Mutating a minibinder against a Rhodococcus DUF3558 protein

The target is a DUF3558 domain-containing protein from an unclassified Rhodococcus.

Target sequence: MLTGGCSTGVAGTPVAELWDPCTIPSEAIEAAGVDPTVVDVRSVGLEDNKWRYCTFRQDWFYLTVLSTGNSLDEIRSSQNARQIVDWPIEGRTAISYFEENATTGLSCFTSFEVAQGAVEFEVSRAGDARSTGDACELSRSIADALNHAVPQ

Starting binder: QPLVEQKGNRLILNSPASKLTDEQKEEMRSNLREIIAGAEAVLEVNEEGNFVIRPEGDDDDEDAKLKLSKSQQLRAIYPVIYYRELAQ

Computed backbone of the complex, before any changes:
């Protein structure tokens, strides 16, 4: 029954109608090697926030899964995205890339094309981590592991 | 109370700063400054002791727009989470 939700998925999808990444089952998050305790979820009330997200912490890194109405093409056009490559995931169009700031750290993303726009897996080193792995490899491997939990 | 709150053109980082040591506060300040480096933004502390990120320039320019990249916004949240956990 279609009873009043806007479900078009066209440009301008309201942030409240985006898929909620916090609905990924805890057991799937854990199977991907991440503590399933949700440590943050951003309110949809932030005026200039165009995404819905769920944040997890494991050892030296944070994982944030983001749902956005922005298309993969819009993400590719971002002036902050670096070393964009196609990421081979069965049944998906996806890219891997990172964003760097002027002086400090990287946010490594693996981004899936979905009907509503895109879903991204961001991995960042926690602020005072002494020992780290490869954040971009983690982003890609976590995205691979969670592919089945993300809507088409 | 969300961990990060947008109020007008400011991001307020709702951290239990009153429970942090001076060394922890300075570490958080240094991390946040590095995260916003290169953006036209400045880091302040409000009367409640919370860090605030606002547009560079005159403090009373409410028309100025805060410009942070997606990664800068995400990375600003992570210190708030970390230091909240330390305060508990």
């Amino acid at each position: 029954m279609l009873t009043g939700g806007c479900s078009t998925g066209v440009a301008g999808t309201p942030v409240a109608e985006l898929w909620d990444p916090c609905t990924i089952p805890s057991e799937a998050i854990e199977a991907a090697g991440v503590d399933p305790t949700v440590v943050d979820v951003r309110s949809v009330g932030l005026e200039d926030n165009k995404w819905r997200y769920c944040t997890f912490r494991q050892d030296w890194f944070y994982l944030t899964v983001l749902s956005t109405g922005n298309s993969l093409d819009e993400i590719r056009s971002s002036q902050n995205a670096r070393q964009i490559v196609d990421w081979p995931i069965e049944g998906r169009t996806a890219i891997s890339y990172f964003e760097e700031n002027a002086t400090t750290g990287l946010s490594c993303f693996t981004s899936f094309e979905v009907a509503q726009g895109a879903v991204e897996f961001e991995v960042s080193r926690a602020g005072d981590a002494r020992s780290t792995g490869d954040a971009c490899e983690l982003s890609r491997s976590i995205a691979d592991a969670l592919n089945h939990a993300v809507p088409q | 109370q969300p961990l990060v709150e947008q109020k007008g053109n400011r991001l307020i980082l709702n951290s239990p700063a009153s429970k942090l040591t001076d060394e922890q506060k300075e570490e958080m300040r240094s991390n946040l400054r590095e995260i916003i480096a290169g953006a036209e933004a400045v880091l302040e502390v409000n009367e409640e002791g919370n860090f605030v990120i606002r547009p560079e320039g005159d403090d009373d320019d409410e028309d100025a727009k805060l410009k942070l990249s997606k990664s800068q916004q995400l990375r600003a949240i992570y210190p708030v989470i970390y230091y909240r956990e330390l305060a508990q």

Every structure and outcome here is a computer prediction, with no lab measurement behind it.

The first mutant, S18D+N31Q+S69T, ranks better than the start and becomes the running best. In a binder loop, Ser69 only grazes the target's Asn80 and Glu99, whereas Thr69 hydrogen-bonds to Glu99. Gln31, on the binder's first helix, just reaches the target's Gly127, and Asp18 makes no lasting contact. The new hydrogen bond may explain the gain, but the three mutations cannot be separated.

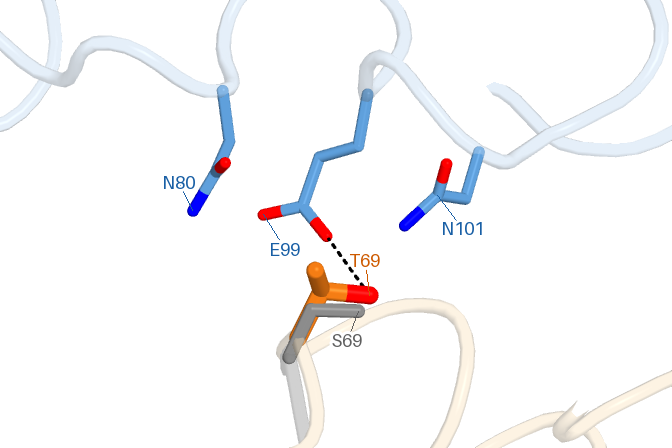
S69T beside Asn80, Glu99 and Asn101, with the old side chain gray, the new one orange and the target's residues blue. Each close-up shows one of several predicted models, with close polar atoms joined by dashes; only those that persist from model to model count as bonds in the text.

With L3I+Y78P+I81A, predicted affinity falls sharply. Tyr78, on the binder's second helix, hydrogen-bonds to the target's Thr64 and Glu122. Proline makes neither bond and may also distort the helix. Ala81 gives up most of isoleucine's packing against the target's Val39, Val41 and Tyr62, and the binder shifts, although Ile3 does settle against the target's Asp40.

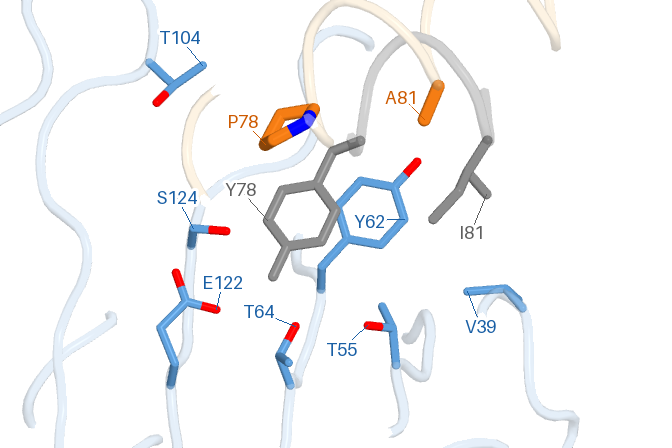
Y78P+I81A with the target's Val39, Tyr62, Thr64 and Glu122.

L74H alone ranks far worse. Leu74, also on the second helix, nestles among the target's Thr64, Leu66, Phe109 and Glu122. Histidine gains a hydrogen bond to Glu122, but the binder moves and its Thr69 lets go of the target's Glu99. A polar ring seems a poor fit for this partly hydrophobic patch.

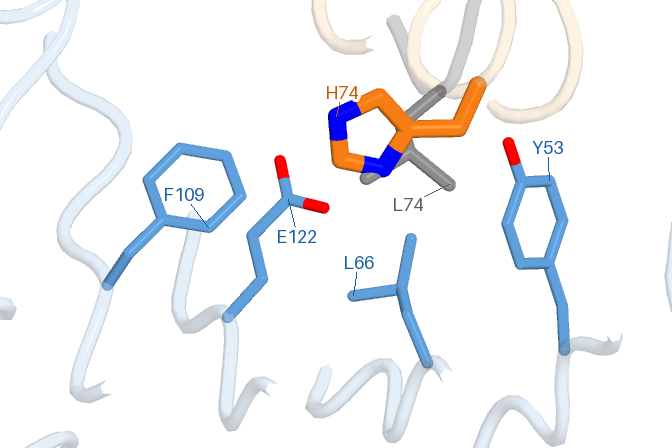
L74H with the target's Tyr53, Leu66, Phe109 and Glu122, the old binder overlaid on the new pose.

Computed binding goes down for Q73L+Y78E+Y82W. Leu73 stays against the target's Trp51 and trades Leu46 for Val44, while Trp82 meets the target's Asp128 as tyrosine does. Glu78 still touches the target's Tyr62 but loses the bonds to Thr64 and Glu122. Its negative charge may be unwelcome so near that glutamate.

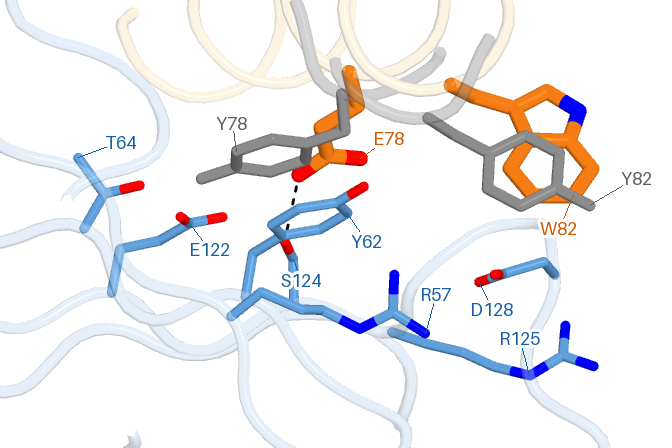
Y78E+Y82W with the target's Tyr62, Thr64, Glu122 and Asp128.

E85P is predicted to impair binding severely. Neither residue at binder position 85 holds a contact with the target, yet the binder shifts and loses hydrogen bonds to the target's Glu99. Proline lacks the backbone NH that a helix relies on, so the damage probably travels through the second helix.

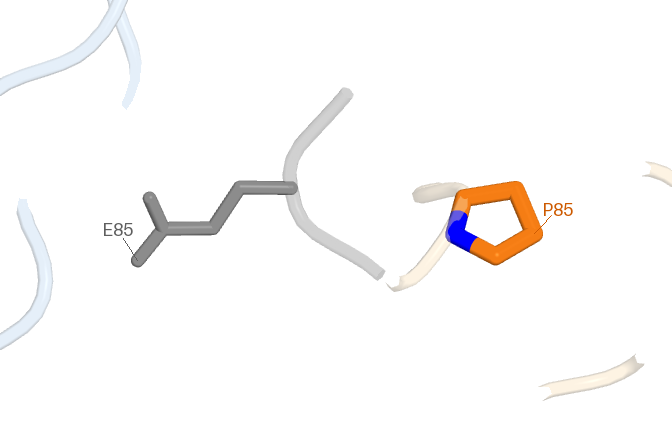
E85P, the old binder overlaid on the new pose, with no target residue near enough to draw.

Predicted affinity also drops steeply with L68N. The binder's loop residue Leu68 rests on the target's Leu46, and with asparagine there the binder cannot be placed reliably. The paired leucines may help anchor the loop leading into the second helix.

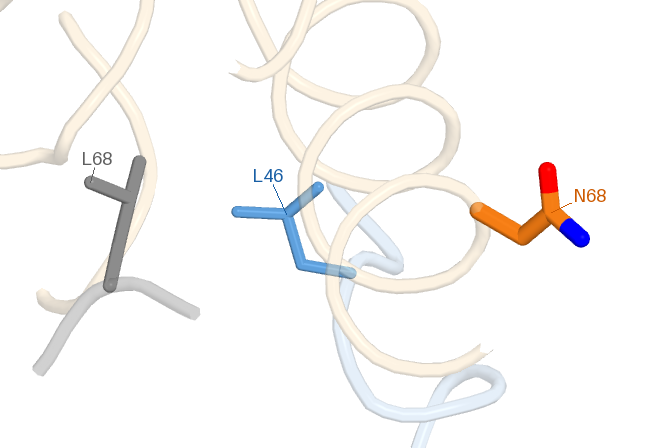
L68N overlaid on the earlier pose, beside the target's Leu46.

With Q73K, predicted affinity rises, and the mutation joins the running best. On the second helix, Gln73 lies against the target's Leu46 and Trp51. Lysine keeps the Leu46 contact and hydrogen-bonds to the backbone of the target's Gly45, suggesting that a long carbon chain tipped with a donor suits this loop. The binder's Lys70 also gains a salt bridge to the target's Glu99.

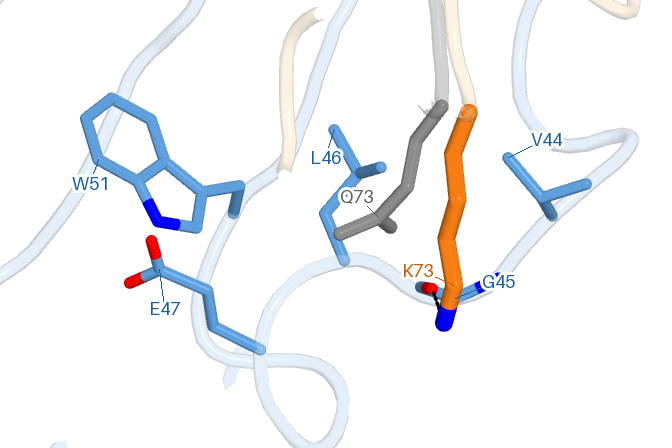
Q73K with the target's Gly45, Leu46 and Trp51.

V4A leaves computed binding about level and is not kept. Val4, on the binder's first strand, leans on the target's Ser43 and Val44, which alanine hardly reaches. Either that contact matters little, or a new one between the binder's Leu11 and the target's Val44 compensates.

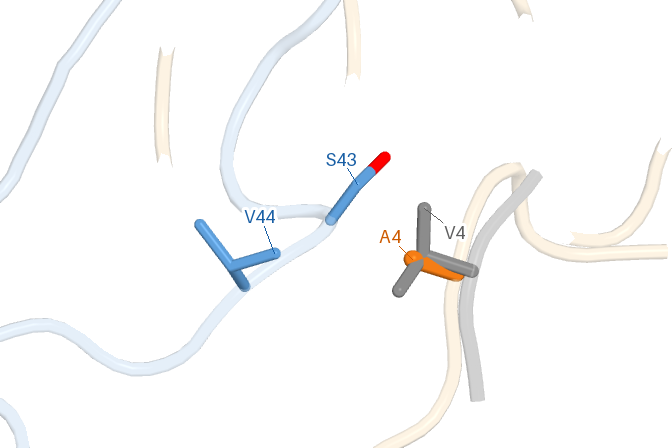
V4A with the target's Ser43 and Val44.

Q6S+K70R+Y78D ranks far worse, and no dependable complex emerges. In the running best, Gln6 only brushes the target, but Lys70 forms salt bridges with the target's Glu99 and Glu120. Arginine's broader tip may not fit there, and Asp78 would bring a short acid toward the target's Glu122.

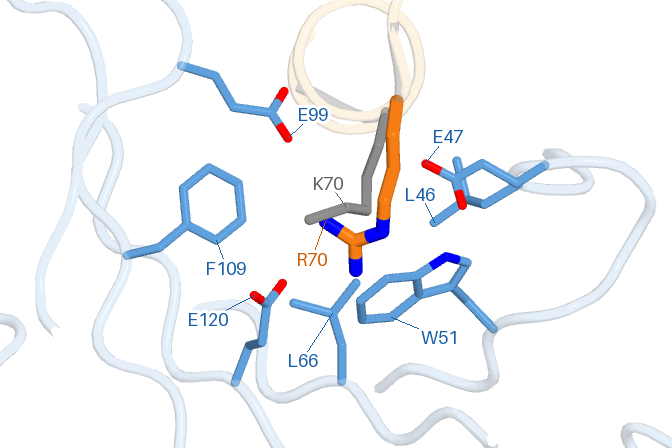
K70R overlaid on the earlier pose, with the target's Trp51, Glu99 and Glu120.

For L3I+K70M+R75K, computed binding goes far down and the binder's placement becomes uncertain. Before mutation, Leu3 touches the target's Asp40 and Arg75 only skims the surface. Met70 is the likeliest culprit, since an uncharged side chain cannot replace lysine's salt bridges.

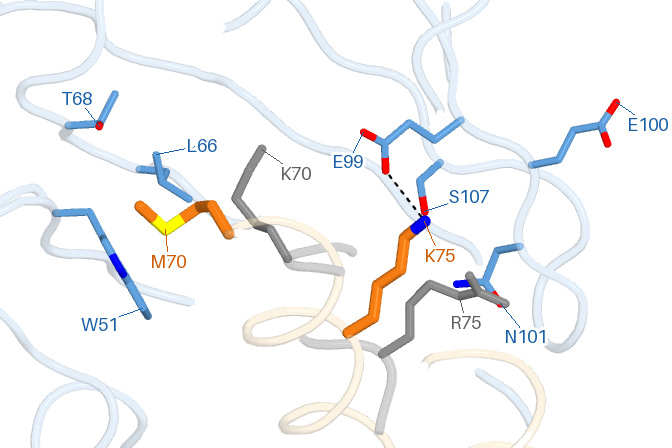
K70M+R75K with the target's Trp51, Leu66, Glu99 and Ser107.

Q31S+S71R+R75K is predicted to impair binding greatly, leaving no trustworthy arrangement. The binder's small Ser71 hydrogen-bonds to the target's Ser107 and makes a backbone bond with Glu99, so arginine may be too bulky there. Shortening Gln31 could also cost its contact with the target's Gly127.

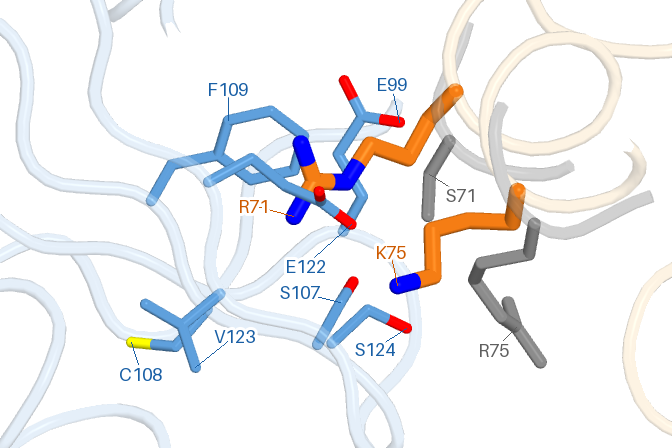
S71R+R75K overlaid on the earlier pose, with the target's Glu99, Ser107 and Glu122.

L74Q makes predicted affinity fall a long way. The binder's Leu74 now sits among the target's Leu46, Tyr53, Thr64 and Leu66, and the glutamine version finds no clear way to dock. Together with L74H, this suggests that the site needs a nonpolar side chain.

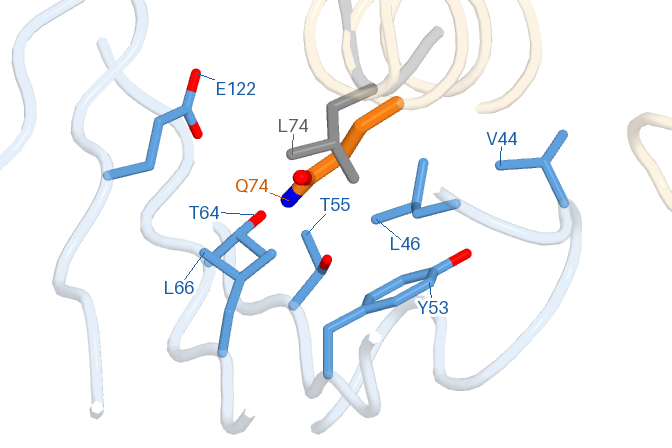
L74Q overlaid on the earlier pose, with the target's Leu46, Tyr53, Thr64 and Leu66.

Q72F+Y78V+Y82W ranks far worse, with no reliable structure to inspect. In the running best, Gln72 has no stable partner and Tyr82 lies on the target's Asp128. Val78 is a plausible cause, as it cannot make tyrosine's side-chain hydrogen bonds, but the other mutations may contribute.

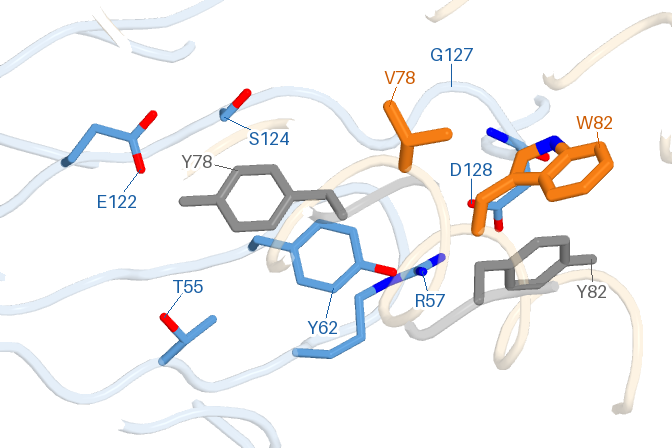
Y78V+Y82W overlaid on the earlier pose, with the target's Tyr62, Glu122 and Asp128.

Computed binding goes down heavily with K73R+L74N+Y78L, and the binding mode is unresolved. Arg73 preserves the charge, but Asn74 puts a polar group where leucine meets the target's Tyr53 and Leu66. Leu78 does the reverse, removing the hydroxyl that bonds to the target's Thr64 and Glu122. Either mismatch could be responsible.

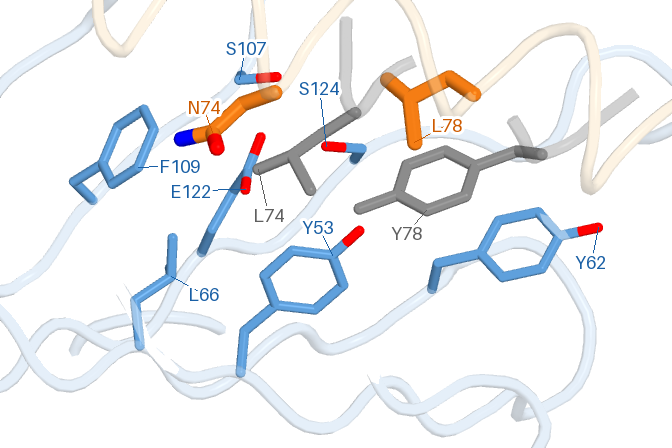
L74N+Y78L with the target's Tyr53, Tyr62, Leu66 and Glu122.

V4I+S71N+K73L also ranks far worse. The binder shifts, with Ile4 moving to the target's Arg42, while Asn71 still bonds to the target's Glu99 and Ser107. Leu73 meets the target's Trp51 but forfeits the Gly45 bond, and the binder's Lys70 loses its bridge to Glu99. The new contacts apparently do not repay these losses.

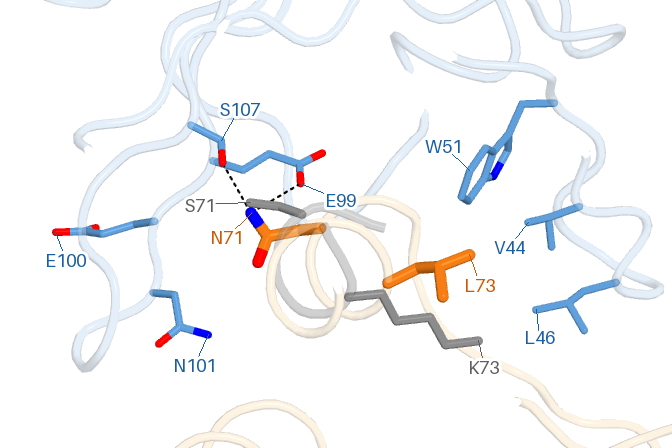
S71N+K73L with the target's Leu46, Trp51, Glu99 and Ser107.

Y78I on its own is predicted to impair binding severely, and the binder has no convincing position. Tyr78 lies against the target's Tyr62 and Ser124 and bonds to Thr64 and Glu122. Isoleucine is shorter and wholly nonpolar, which probably leaves that polar surface unsatisfied.

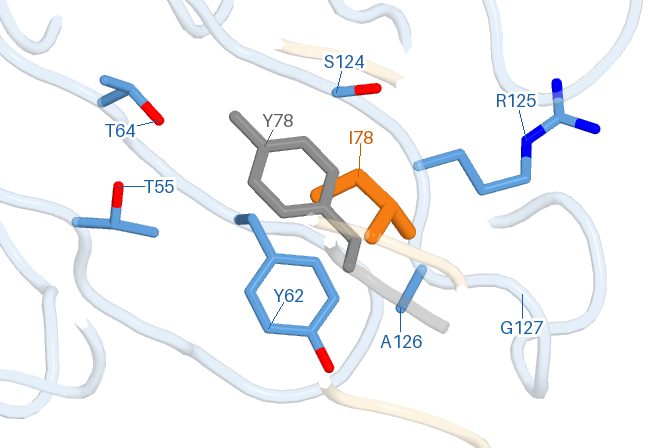
Y78I with the target's Tyr62, Thr64 and Ser124.

A64V+Y78Q+E85K is predicted to improve binding and becomes the running best. Gln78 retains the packing and backbone hydrogen bond with the target's Tyr62, and bonds to Ser124 in place of Thr64 and Glu122. An aromatic ring is therefore dispensable here, perhaps because glutamine is also neutral, polar and fairly long. The binder's Val64 and Lys85 have no persistent target contacts, though Lys85 may suit the acidic target from a distance. No single mutation can take the credit.

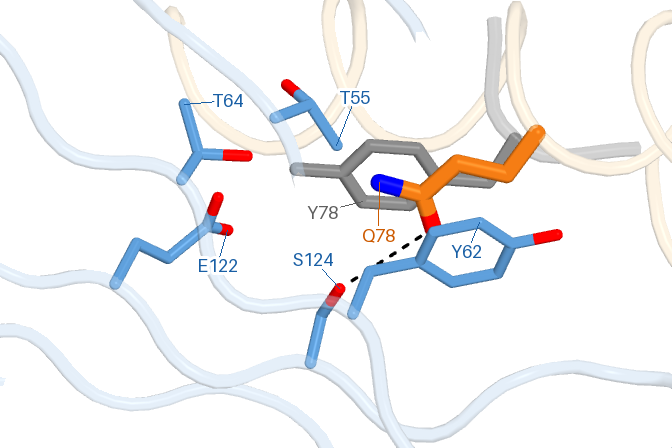
Y78Q with the target's Tyr62, Thr64, Glu122 and Ser124.

With V4I+T69V+Q78N, predicted affinity falls sharply and the complex is poorly defined. Val69 lacks the hydroxyl that bonds to the target's Glu99, and Asn78 may be too short to reach the target's Ser124. Ile4, which adds bulk beside the target's Val44, could also play a part.

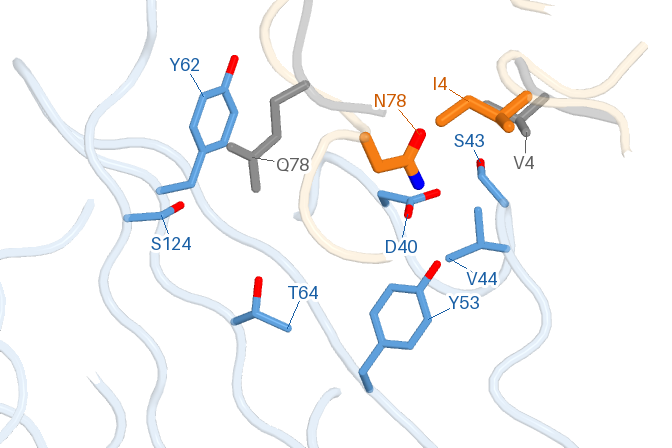
V4I+Q78N overlaid on the earlier pose, with the target's Val44, Tyr62 and Ser124.

The best design overall carries S18D+N31Q+A64V+S69T+Q73K+Y78Q+E85K. It ranks far better than the start, and its interface is predicted with confidence.

Final binder: QPLVEQKGNRLILNSPADKLTDEQKEEMRSQLREIIAGAEAVLEVNEEGNFVIRPEGDDDDEDVKLKLTKSQKLRAIQPVIYYRKLAQ

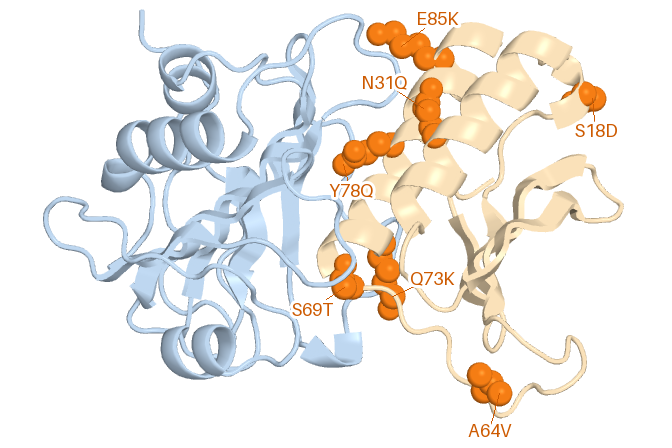
The final complex, with the target pale blue, the binder pale orange and the side chains that differ from the start as orange spheres.

The predictions favor a binder that grips this target through its second helix and the loop just before it. At the center they favor leucine at binder position 74, against the target's Leu46, Tyr53 and Thor64, with another leucine at loop position 68. Nearby, Thr69, Lys70 and a small Ser71 on the binder all engage the target's Glu99, and Lys70 also bridges to the target's Glu120. Lysine is preferred to glutamine at binder position 73, beside the target's Leu46, although its Gly45 bond is not seen in the final model.

At binder position 78, the better-ranked designs have a neutral hydrogen-bonding side chain with some reach, either tyrosine or glutamine. The binder's Ile77, Ile81 and Tyr82 extend the packing to the target's Val44, Val39 and Asp128, though none is tested alone. The predictions argue against polar residues at 68 or 74 and against proline in the second helix, even away from the interface. They also disfavor acidic, short or purely nonpolar side chains at 78, mostly on the evidence of combined mutations.